Interviewer: The target is flavin reductase from Micromonospora krabiensis: MVGPVPHTAQRPIWLCRECQEPWPCEPARLELQMQFRNGKASLAAYMAGYLTDAIGDMIKLLPDPNPAPDSQALFDRFIAWTNPSLHPDGGDR

The starting nanobody, numbered sequentially along its chain, is: QVQLVESGGGVVQAGGSLRLSCAASGSTSSIIRSAWYRQAPGNVRRLVAAIIVKDGSINYEDSVRGRFTISRDNAENTVSLQMNSLKPEDTAIYYCNVVYFSASTRYFKPSWGQGTQVTVSS

In silico complex, binder last:
Amino acid sequence: MVGPVPHTAQRPIWLCRECQEPWPCEPARLELQMQFRNGKASLAAYMAGYLTDAIGDMIKLLPDPNPAPDSQALFDRFIAWTNPSLHPDGGDR
Amino acid sequence: QVQLVESGGGVVQAGGSLRLSCAASGSTSSIIRSAWYRQAPGNVRRLVAAIIVKDGSINYEDSVRGRFTISRDNAENTVSLQMNSLKPEDTAIYYCNVVYFSASTRYFKPSWGQGTQVTVSS
């Protein structure tokens, strides 16, 4: 019996290695919130680096012309959950 | 939506060869990566080989490099895994996998085959 695999991103497809949901999946978000809980570093800034990587990977994988990126969806996926005060009611999708 | 059908599994002696094949149907033009995974008893499913559709780049697990070859047939939307110099430790259920772009959700999504057993006896 093998223990659980960490909820990390599979690049360049950006699916969770463990649950195959779009990364960051909910367990990954919770783990990252725990890692950054003391406020010594910005989780939002950390995730912005991943967003940049994900955009680059998506451009390379999708056929030309690429589907237009949905900037609100990308912000919601990578950034918005890191600080509930970025949305009026917190956790808005 | 992409559906996958694997074939080619079976029982072989150590040192033997098998060729696995996986046919994709449905929204096959949206496939961006094809792959083979395997799962031995008591272990997690692990990547064996993958091929990126757009640029043809290939990745292999270290333990199969030089023995296994992944290839994709443009005309038939099939991906194959040629397995040579088979060892008992290659015994596993082998799964075909694709990752495709879902226009309705705007996410990459996986699709999996049902798996095919490969058994290598010493």

Designer: All structures and effects of edits here are inferred from computer predictions, not measured.

Interviewer: What happens with F to V at position 108, in the binder's CDR3 loop?

Designer: The modelled interaction gets weaker. F108 lies against a hydrophobic patch of target I13, M58, L61 and L62, whereas valine only grazes M58 and L62. The binder shifts, and its V99 and Y107 lose target L15 and P22, respectively. Valine may be too short here. We keep the starting sequence as the baseline.

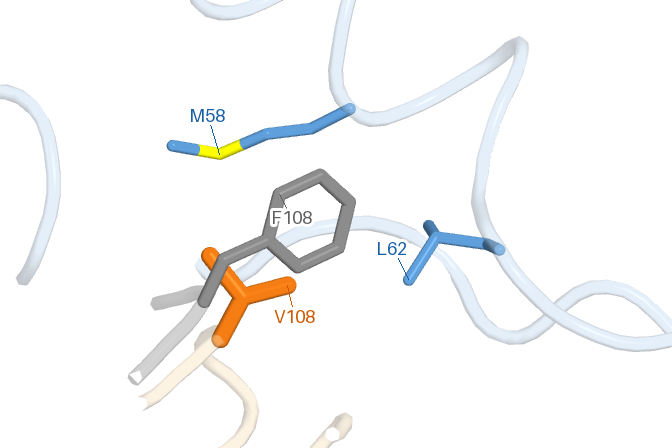
F to V at position 108 near target M58 and L62, with the old binder laid onto the new pose, the old side chain gray, the new one orange and target residues blue. The close-ups each come from a single predicted structure, whose polar contacts are dashed; a bond that most other predictions lack is treated as absent in the text.

Interviewer: How about I to L at position 52, in CDR2, with Y to G at position 107?

Designer: Computed binding is about level, so the baseline stays. Leucine meets target L61 just as isoleucine does. Glycine gives up the tyrosine's packing with target P22 and R77 and only brushes M58, which suggests that the ring is dispensable at this stage.

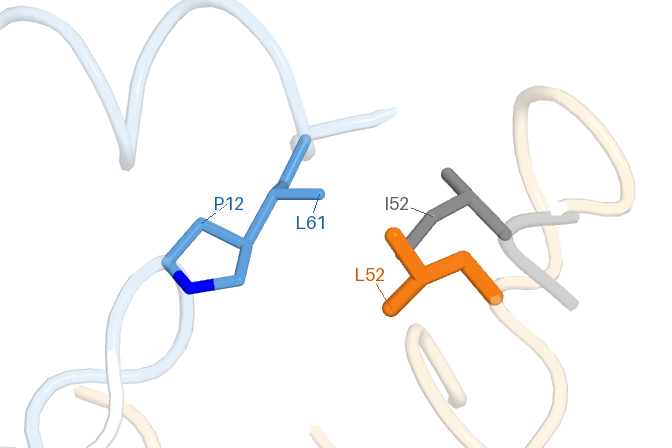
I to L at position 52, with target P12 and L61.

Interviewer: And I to Y at position 32, in CDR1, with Y to R at position 107?

Designer: A large predicted loss, and neither edit is kept. I32 normally rests on target L61, but this design has no reliable placement from which to read new contacts. Tyrosine might crowd that spot, and arginine might repel target R77, though both are guesses.

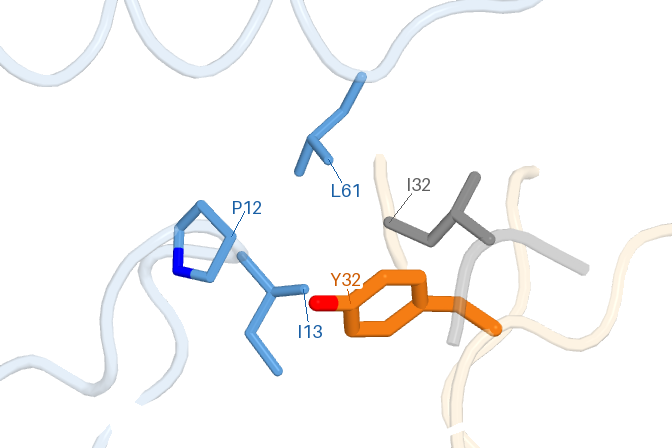
I to Y at position 32, with target P12, I13 and L61.

Interviewer: What about I to V at position 32 with F to L at position 108?

Designer: The modelled interaction gets stronger, and both edits enter the baseline. V32 still meets target L61, while L108 keeps only I13 from the phenylalanine's patch. In CDR2, binder I52 gains target P12 and binder K54 gains target K60. The smaller hydrophobic pair may let the loops settle better, but this design cannot divide the credit.

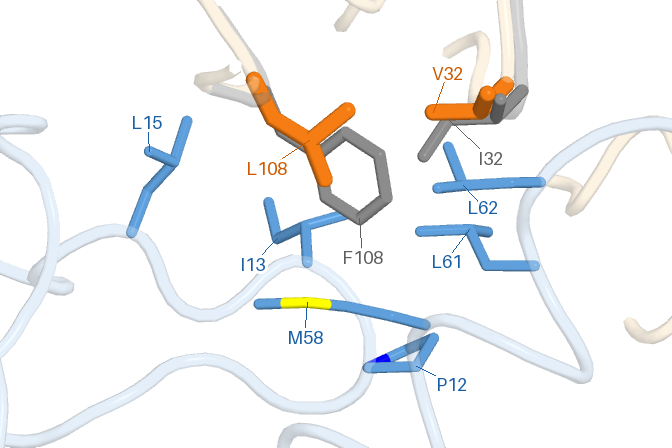
F to L at position 108 and I to V at position 32, with target I13, M58, L61 and L62.

Interviewer: From there, what does K to T at position 54 do alongside L to F at position 108?

Designer: Computed binding drops sharply, so we keep neither. K54 hydrogen-bonds to the backbone of target I59 and L62, lies along K60 to L62, and forms a salt bridge with D64. Short, uncharged threonine keeps only the L61 contact. F108 recovers its old patch, but binder I52 loses target L61 and binder F101 loses target P67. The missing lysine is a plausible cause, though it is not isolated.

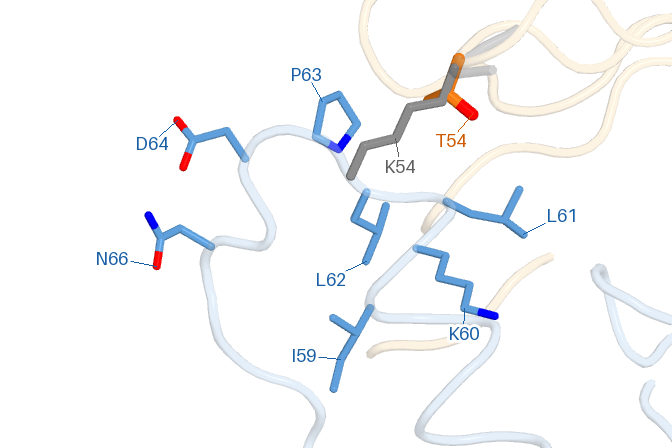
K to T at position 54, with target I59, K60, L61, L62 and D64.

Interviewer: And V to I at position 32 on its own?

Designer: That brings a large predicted loss, so V32 stays. Both residues touch target L61. Binder K54 gains a hydrogen bond to the target's K60 backbone, while binder I52 loses target P12. These small changes hardly explain the size of the drop, but with L108 present, even one extra carbon at position 32 is disfavored.

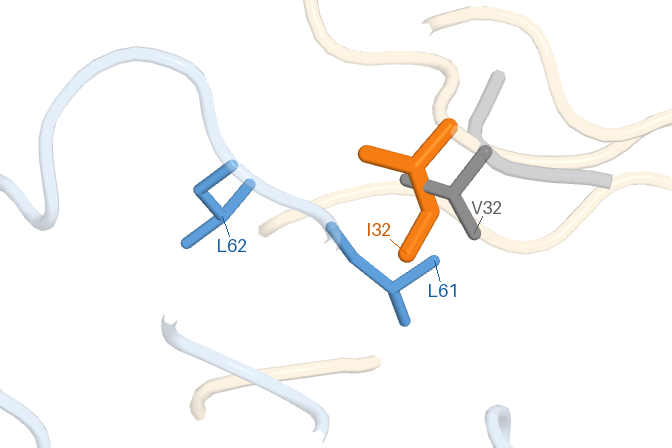
V to I at position 32, with target L61 and L62.

Interviewer: What comes of V to S at position 32 with P to T at position 110?

Designer: The modelled interaction gets much weaker, and the baseline stands. V32 and P110 offer nonpolar surfaces to target L61 and L15, respectively. Their replacements are polar, and removing proline may also loosen CDR3. With no trustworthy pose, I cannot tell which matters.

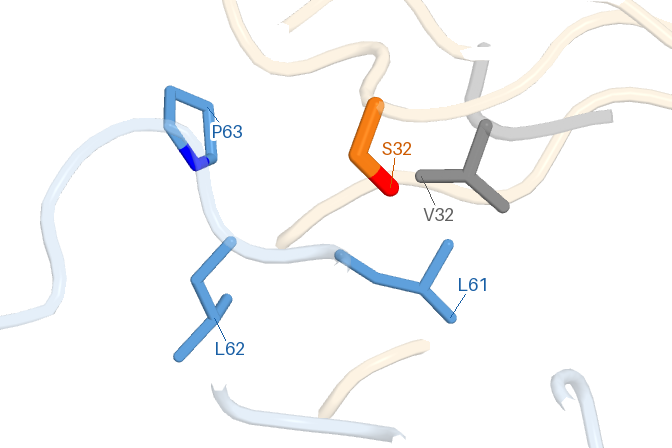
V to S at position 32, with target L61, L62 and P63.

Interviewer: How does V to I at position 99, in CDR3, fare?

Designer: Computed binding goes down a long way, so we retain valine. Either residue contacts target I13 and L15. Binder Y37 and Y107 gain target Q20 and M58, but binder I52, K54 and L108 lose target P12, K60 and I13, respectively. The added bulk may nudge the rest of the interface out of place.

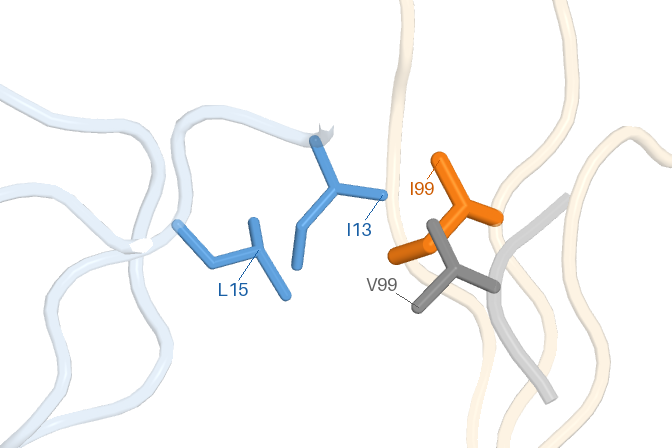
V to I at position 99, with target I13 and L15.

Interviewer: What about R to Q at position 106 with L to H at position 108?

Designer: The predicted loss is large, and both are dropped. R106 forms a salt bridge with target D70 and a hydrogen bond to the A68 backbone; glutamine merely rests against D70 and A73. H108 trades packing on target I13 for a hydrogen bond to its backbone, and binder F101 moves from target P67 to M58. Both the lost charge and the polar ring in a hydrophobic area could contribute.

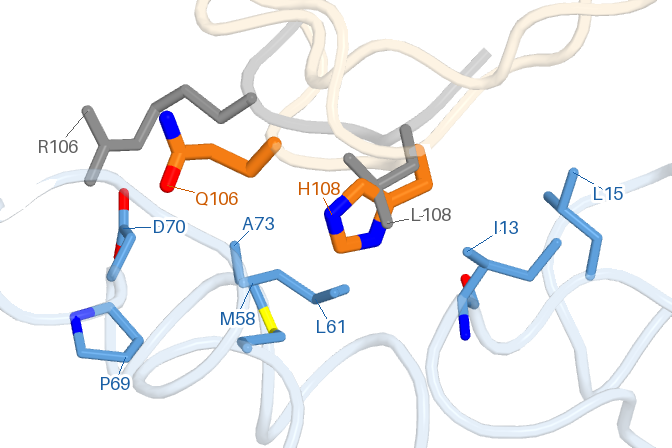
R to Q at position 106 and L to H at position 108, with target I13, M58, D70 and A73.

Interviewer: And R to F at position 33 with F to I at position 101?

Designer: The modelled interaction gets weaker, leaving the baseline as it is. F33 adds target P12 to the arginine's I13 contact, while I101 keeps target L62 but swaps P67 for P63. The pose moves: binder framework residue R45 reaches target Q20, but CDR2 loses packing with P12, K60 and L61. The new contacts apparently do not make up for the old.

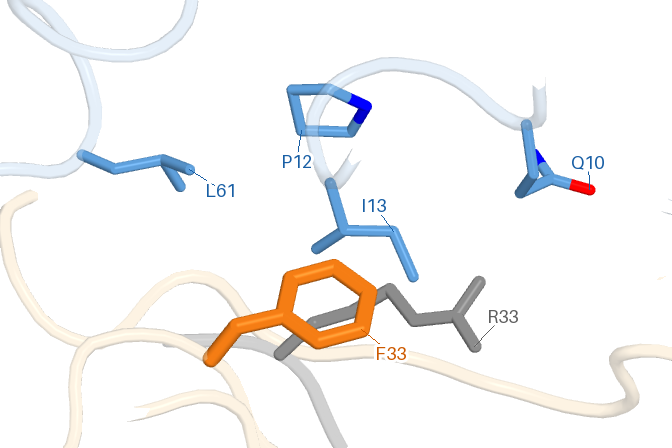
R to F at position 33, with target Q10, P12, I13 and L61.

Interviewer: What if K to T at position 54 comes with L to G at position 108?

Designer: Computed binding falls steeply, and neither carries forward. T54 touches target L61 and bonds to the K60 backbone, but lacks the lysine's bonds to I59, L62 and D64. G108 loses target I13 and only skims L15, and binder F101 loses target P67. Removing side-chain reach at both positions probably leaves too little grip.

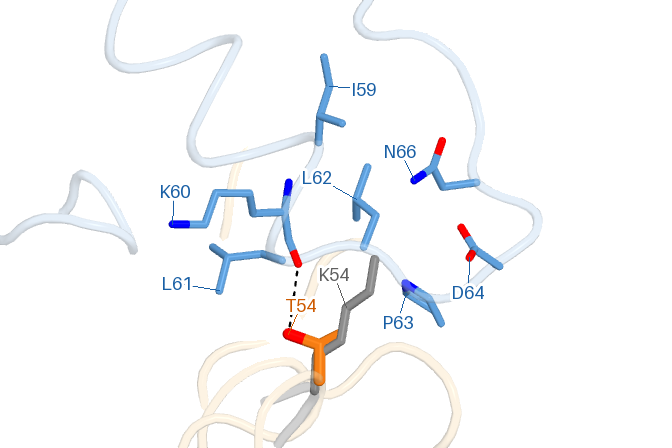
K to T at position 54, with target K60, L61, L62 and D64.

Interviewer: What does R to H at position 33 do alone?

Designer: It gives a predicted gain, and H33 joins the baseline. Like arginine, histidine lies against target I13, so the visible differences are elsewhere. Binder R45 makes a backbone hydrogen bond to target Q20, binder R46 pairs with target E18, and binder R106 reaches target P69. Some packing by binder K54 and V99 is lost. A compact, mostly neutral ring may let the framework sit closer.

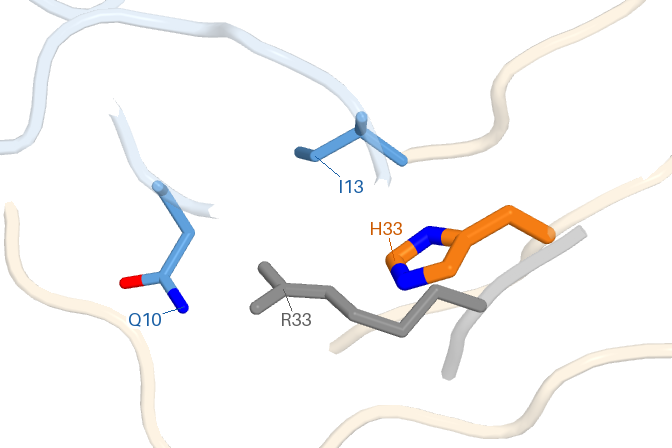
R to H at position 33, with target Q10 and I13.

Interviewer: How about K to H at position 54 with R to P at position 106?

Designer: The modelled interaction becomes far weaker, so both are set aside. H54 bonds to the target's K60 backbone in place of L62 and loses the D64 salt bridge. P106 leaves target A68 to D70 for P22, and binder Y107 slips from target R77 to D70. Proline has no backbone NH and restricts loop shape, which may disturb the backbone pairing that R106 has with D70.

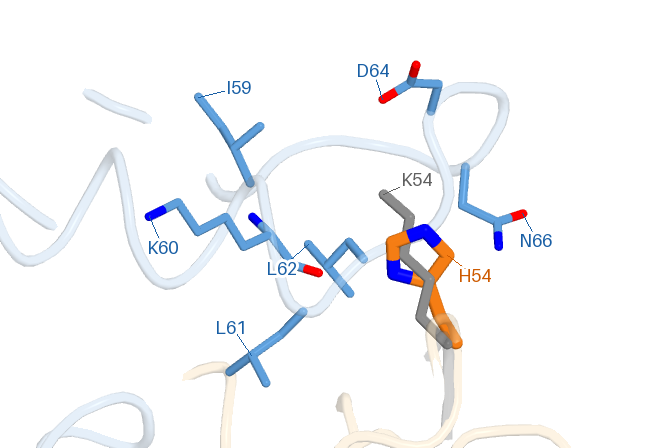
K to H at position 54, with target K60, L62 and D64.

Interviewer: And R to G at position 106 by itself?

Designer: Computed binding goes down, so the baseline keeps R106. Glycine preserves the backbone hydrogen bond with target D70, but loses the salt bridge and the contacts with A68 and P69. Binder Y107 also loses its hydrogen bond to target R77. The arginine side chain seems useful in this setting.

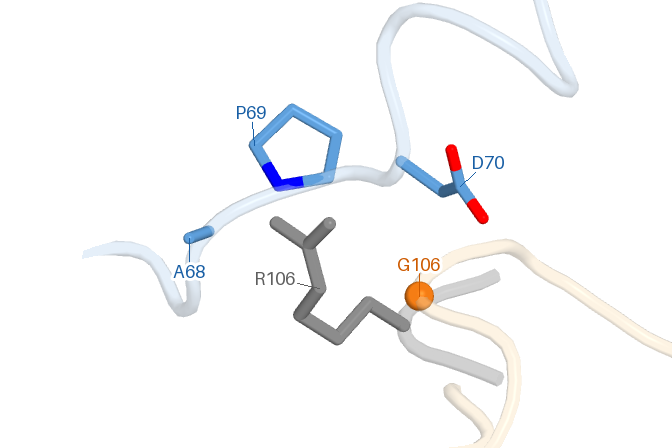
R to G at position 106, with target A68, P69 and D70.

Interviewer: What about R to G at position 106 with L to F at position 108?

Designer: Here the predicted loss is large, and we keep neither. F108 spreads across target I13, M58, L61 and L62, where leucine now meets only M58. Yet G106 loses even its backbone bond to target D70, and binder Y107 again loses its bond to target R77. Since glycine alone costs less, the bulky ring probably displaces the loop despite touching more of the target.

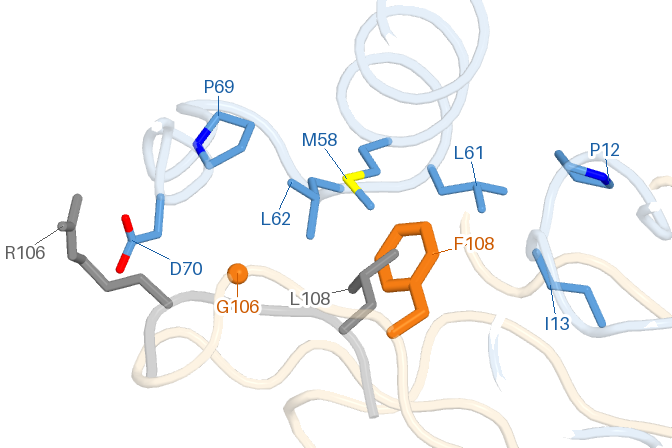
L to F at position 108 and R to G at position 106, with target I13, M58, L61, L62 and D70.

Interviewer: And R to G at position 106 with Y to D at position 107?

Designer: Computed binding goes up, and this becomes the baseline. G106 holds the backbone bond to target D70. D107 replaces the tyrosine's packing on target A73, L74 and R77, and its hydrogen bond, with a salt bridge to R77. Binder F101 also gains target P69. Glycine alone is a predicted loss, so aspartate makes the difference in this pairing, probably by matching the target's positive charge. Whether it needs the glycine is untested.

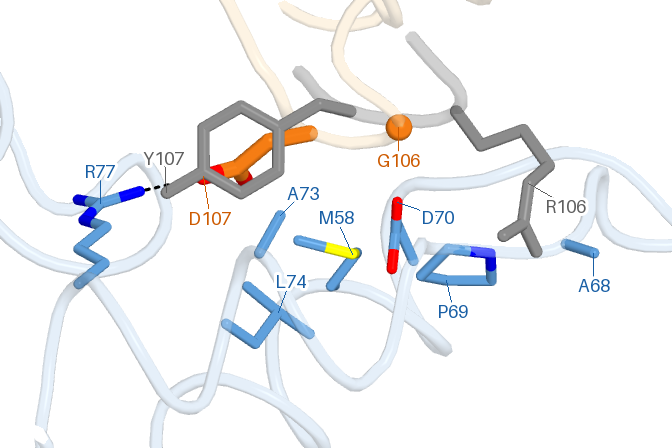
Y to D at position 107 and R to G at position 106, with target D70, A73, L74 and R77.

Interviewer: What happens with V to F at position 32 and N to Y at position 97?

Designer: The modelled interaction weakens greatly, and the baseline holds. F32 adds target P12 and I13 to the valine's L61 and L62. Y97, in CDR3, presses against target L15 and Q20, where asparagine only brushes L15. CDR2 gains some packing, but binder R45 loses its hold on target Q20. The two rings may prop the surfaces apart.

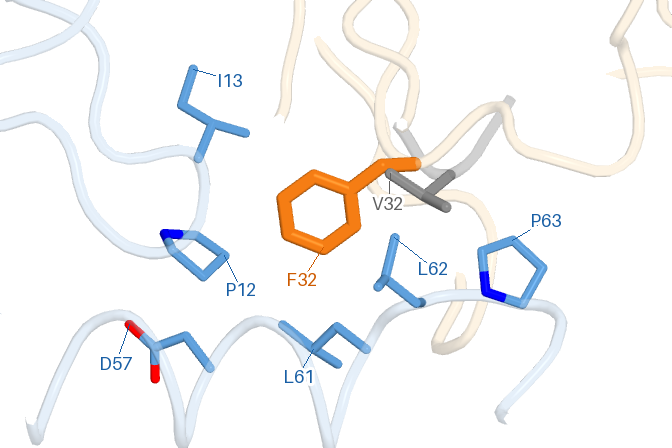
V to F at position 32, with target P12, I13, L61 and L62.

Interviewer: And V to W at position 32 with K to F at position 54?

Designer: Another large predicted loss, with no dependable pose, so neither is kept. Tryptophan is much bulkier than the valine beside target L61 and L62, and phenylalanine's ring cannot replace the lysine's hydrogen bonds to the K60 and L62 backbone. Either could be responsible.

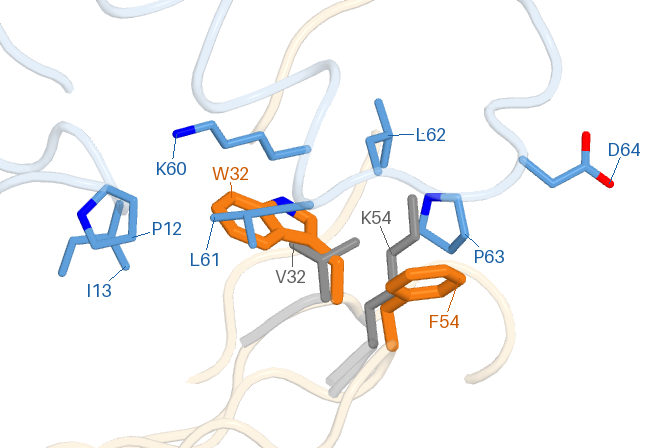
K to F at position 54 and V to W at position 32, with target K60, L61 and L62.

Interviewer: Which design comes out best overall?

Designer: The one carrying V32, H33, G106, D107 and L108. It has a confidently modelled interface and a large predicted gain over the start.

Its sequence is: QVQLVESGGGVVQAGGSLRLSCAASGSTSSIVHSAWYRQAPGNVRRLVAAIIVKDGSINYEDSVRGRFTISRDNAENTVSLQMNSLKPEDTAIYYCNVVYFSASTGDLKPSWGQGTQVTVSS

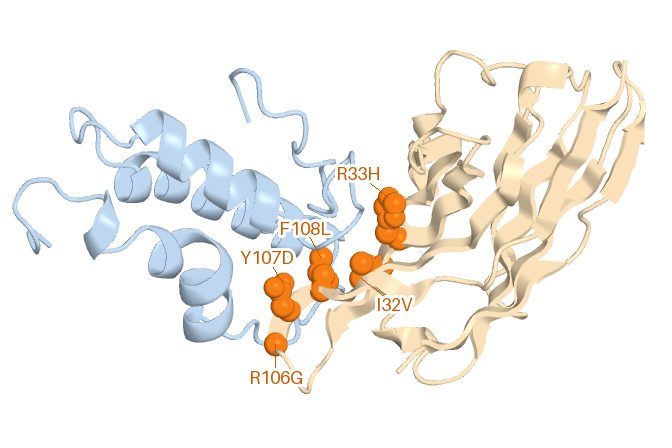
The whole final complex, with the target pale blue, the binder pale orange and side chains that differ from the start as orange spheres.

Interviewer: What does this target want from a binder?

Designer: The predictions favor modestly sized side chains on its hydrophobic surface: binder V32 and I52 against target L61, H33 and V99 against target I13, L108 against target M58, and P110 against target L15. Binder F101 supplies a ring for target L62, P67 and P69.

Around that core, they favor well-placed polar partners. Binder K54 reaches the target's K60 and L62 backbone, G106 pairs with the target's D70 backbone, and acidic D107 meets target R77. From the framework, Y37, R45 and W112 gather around target Q20, and R46 pairs with target E18.

They argue against extra bulk at binder positions 32 and 99, and against either a very small side chain at 108 or a return to phenylalanine there. Every design replacing K54 also shows a large predicted loss, though always alongside another edit. Adding contacts at one position is not enough when the neighboring ones are lost.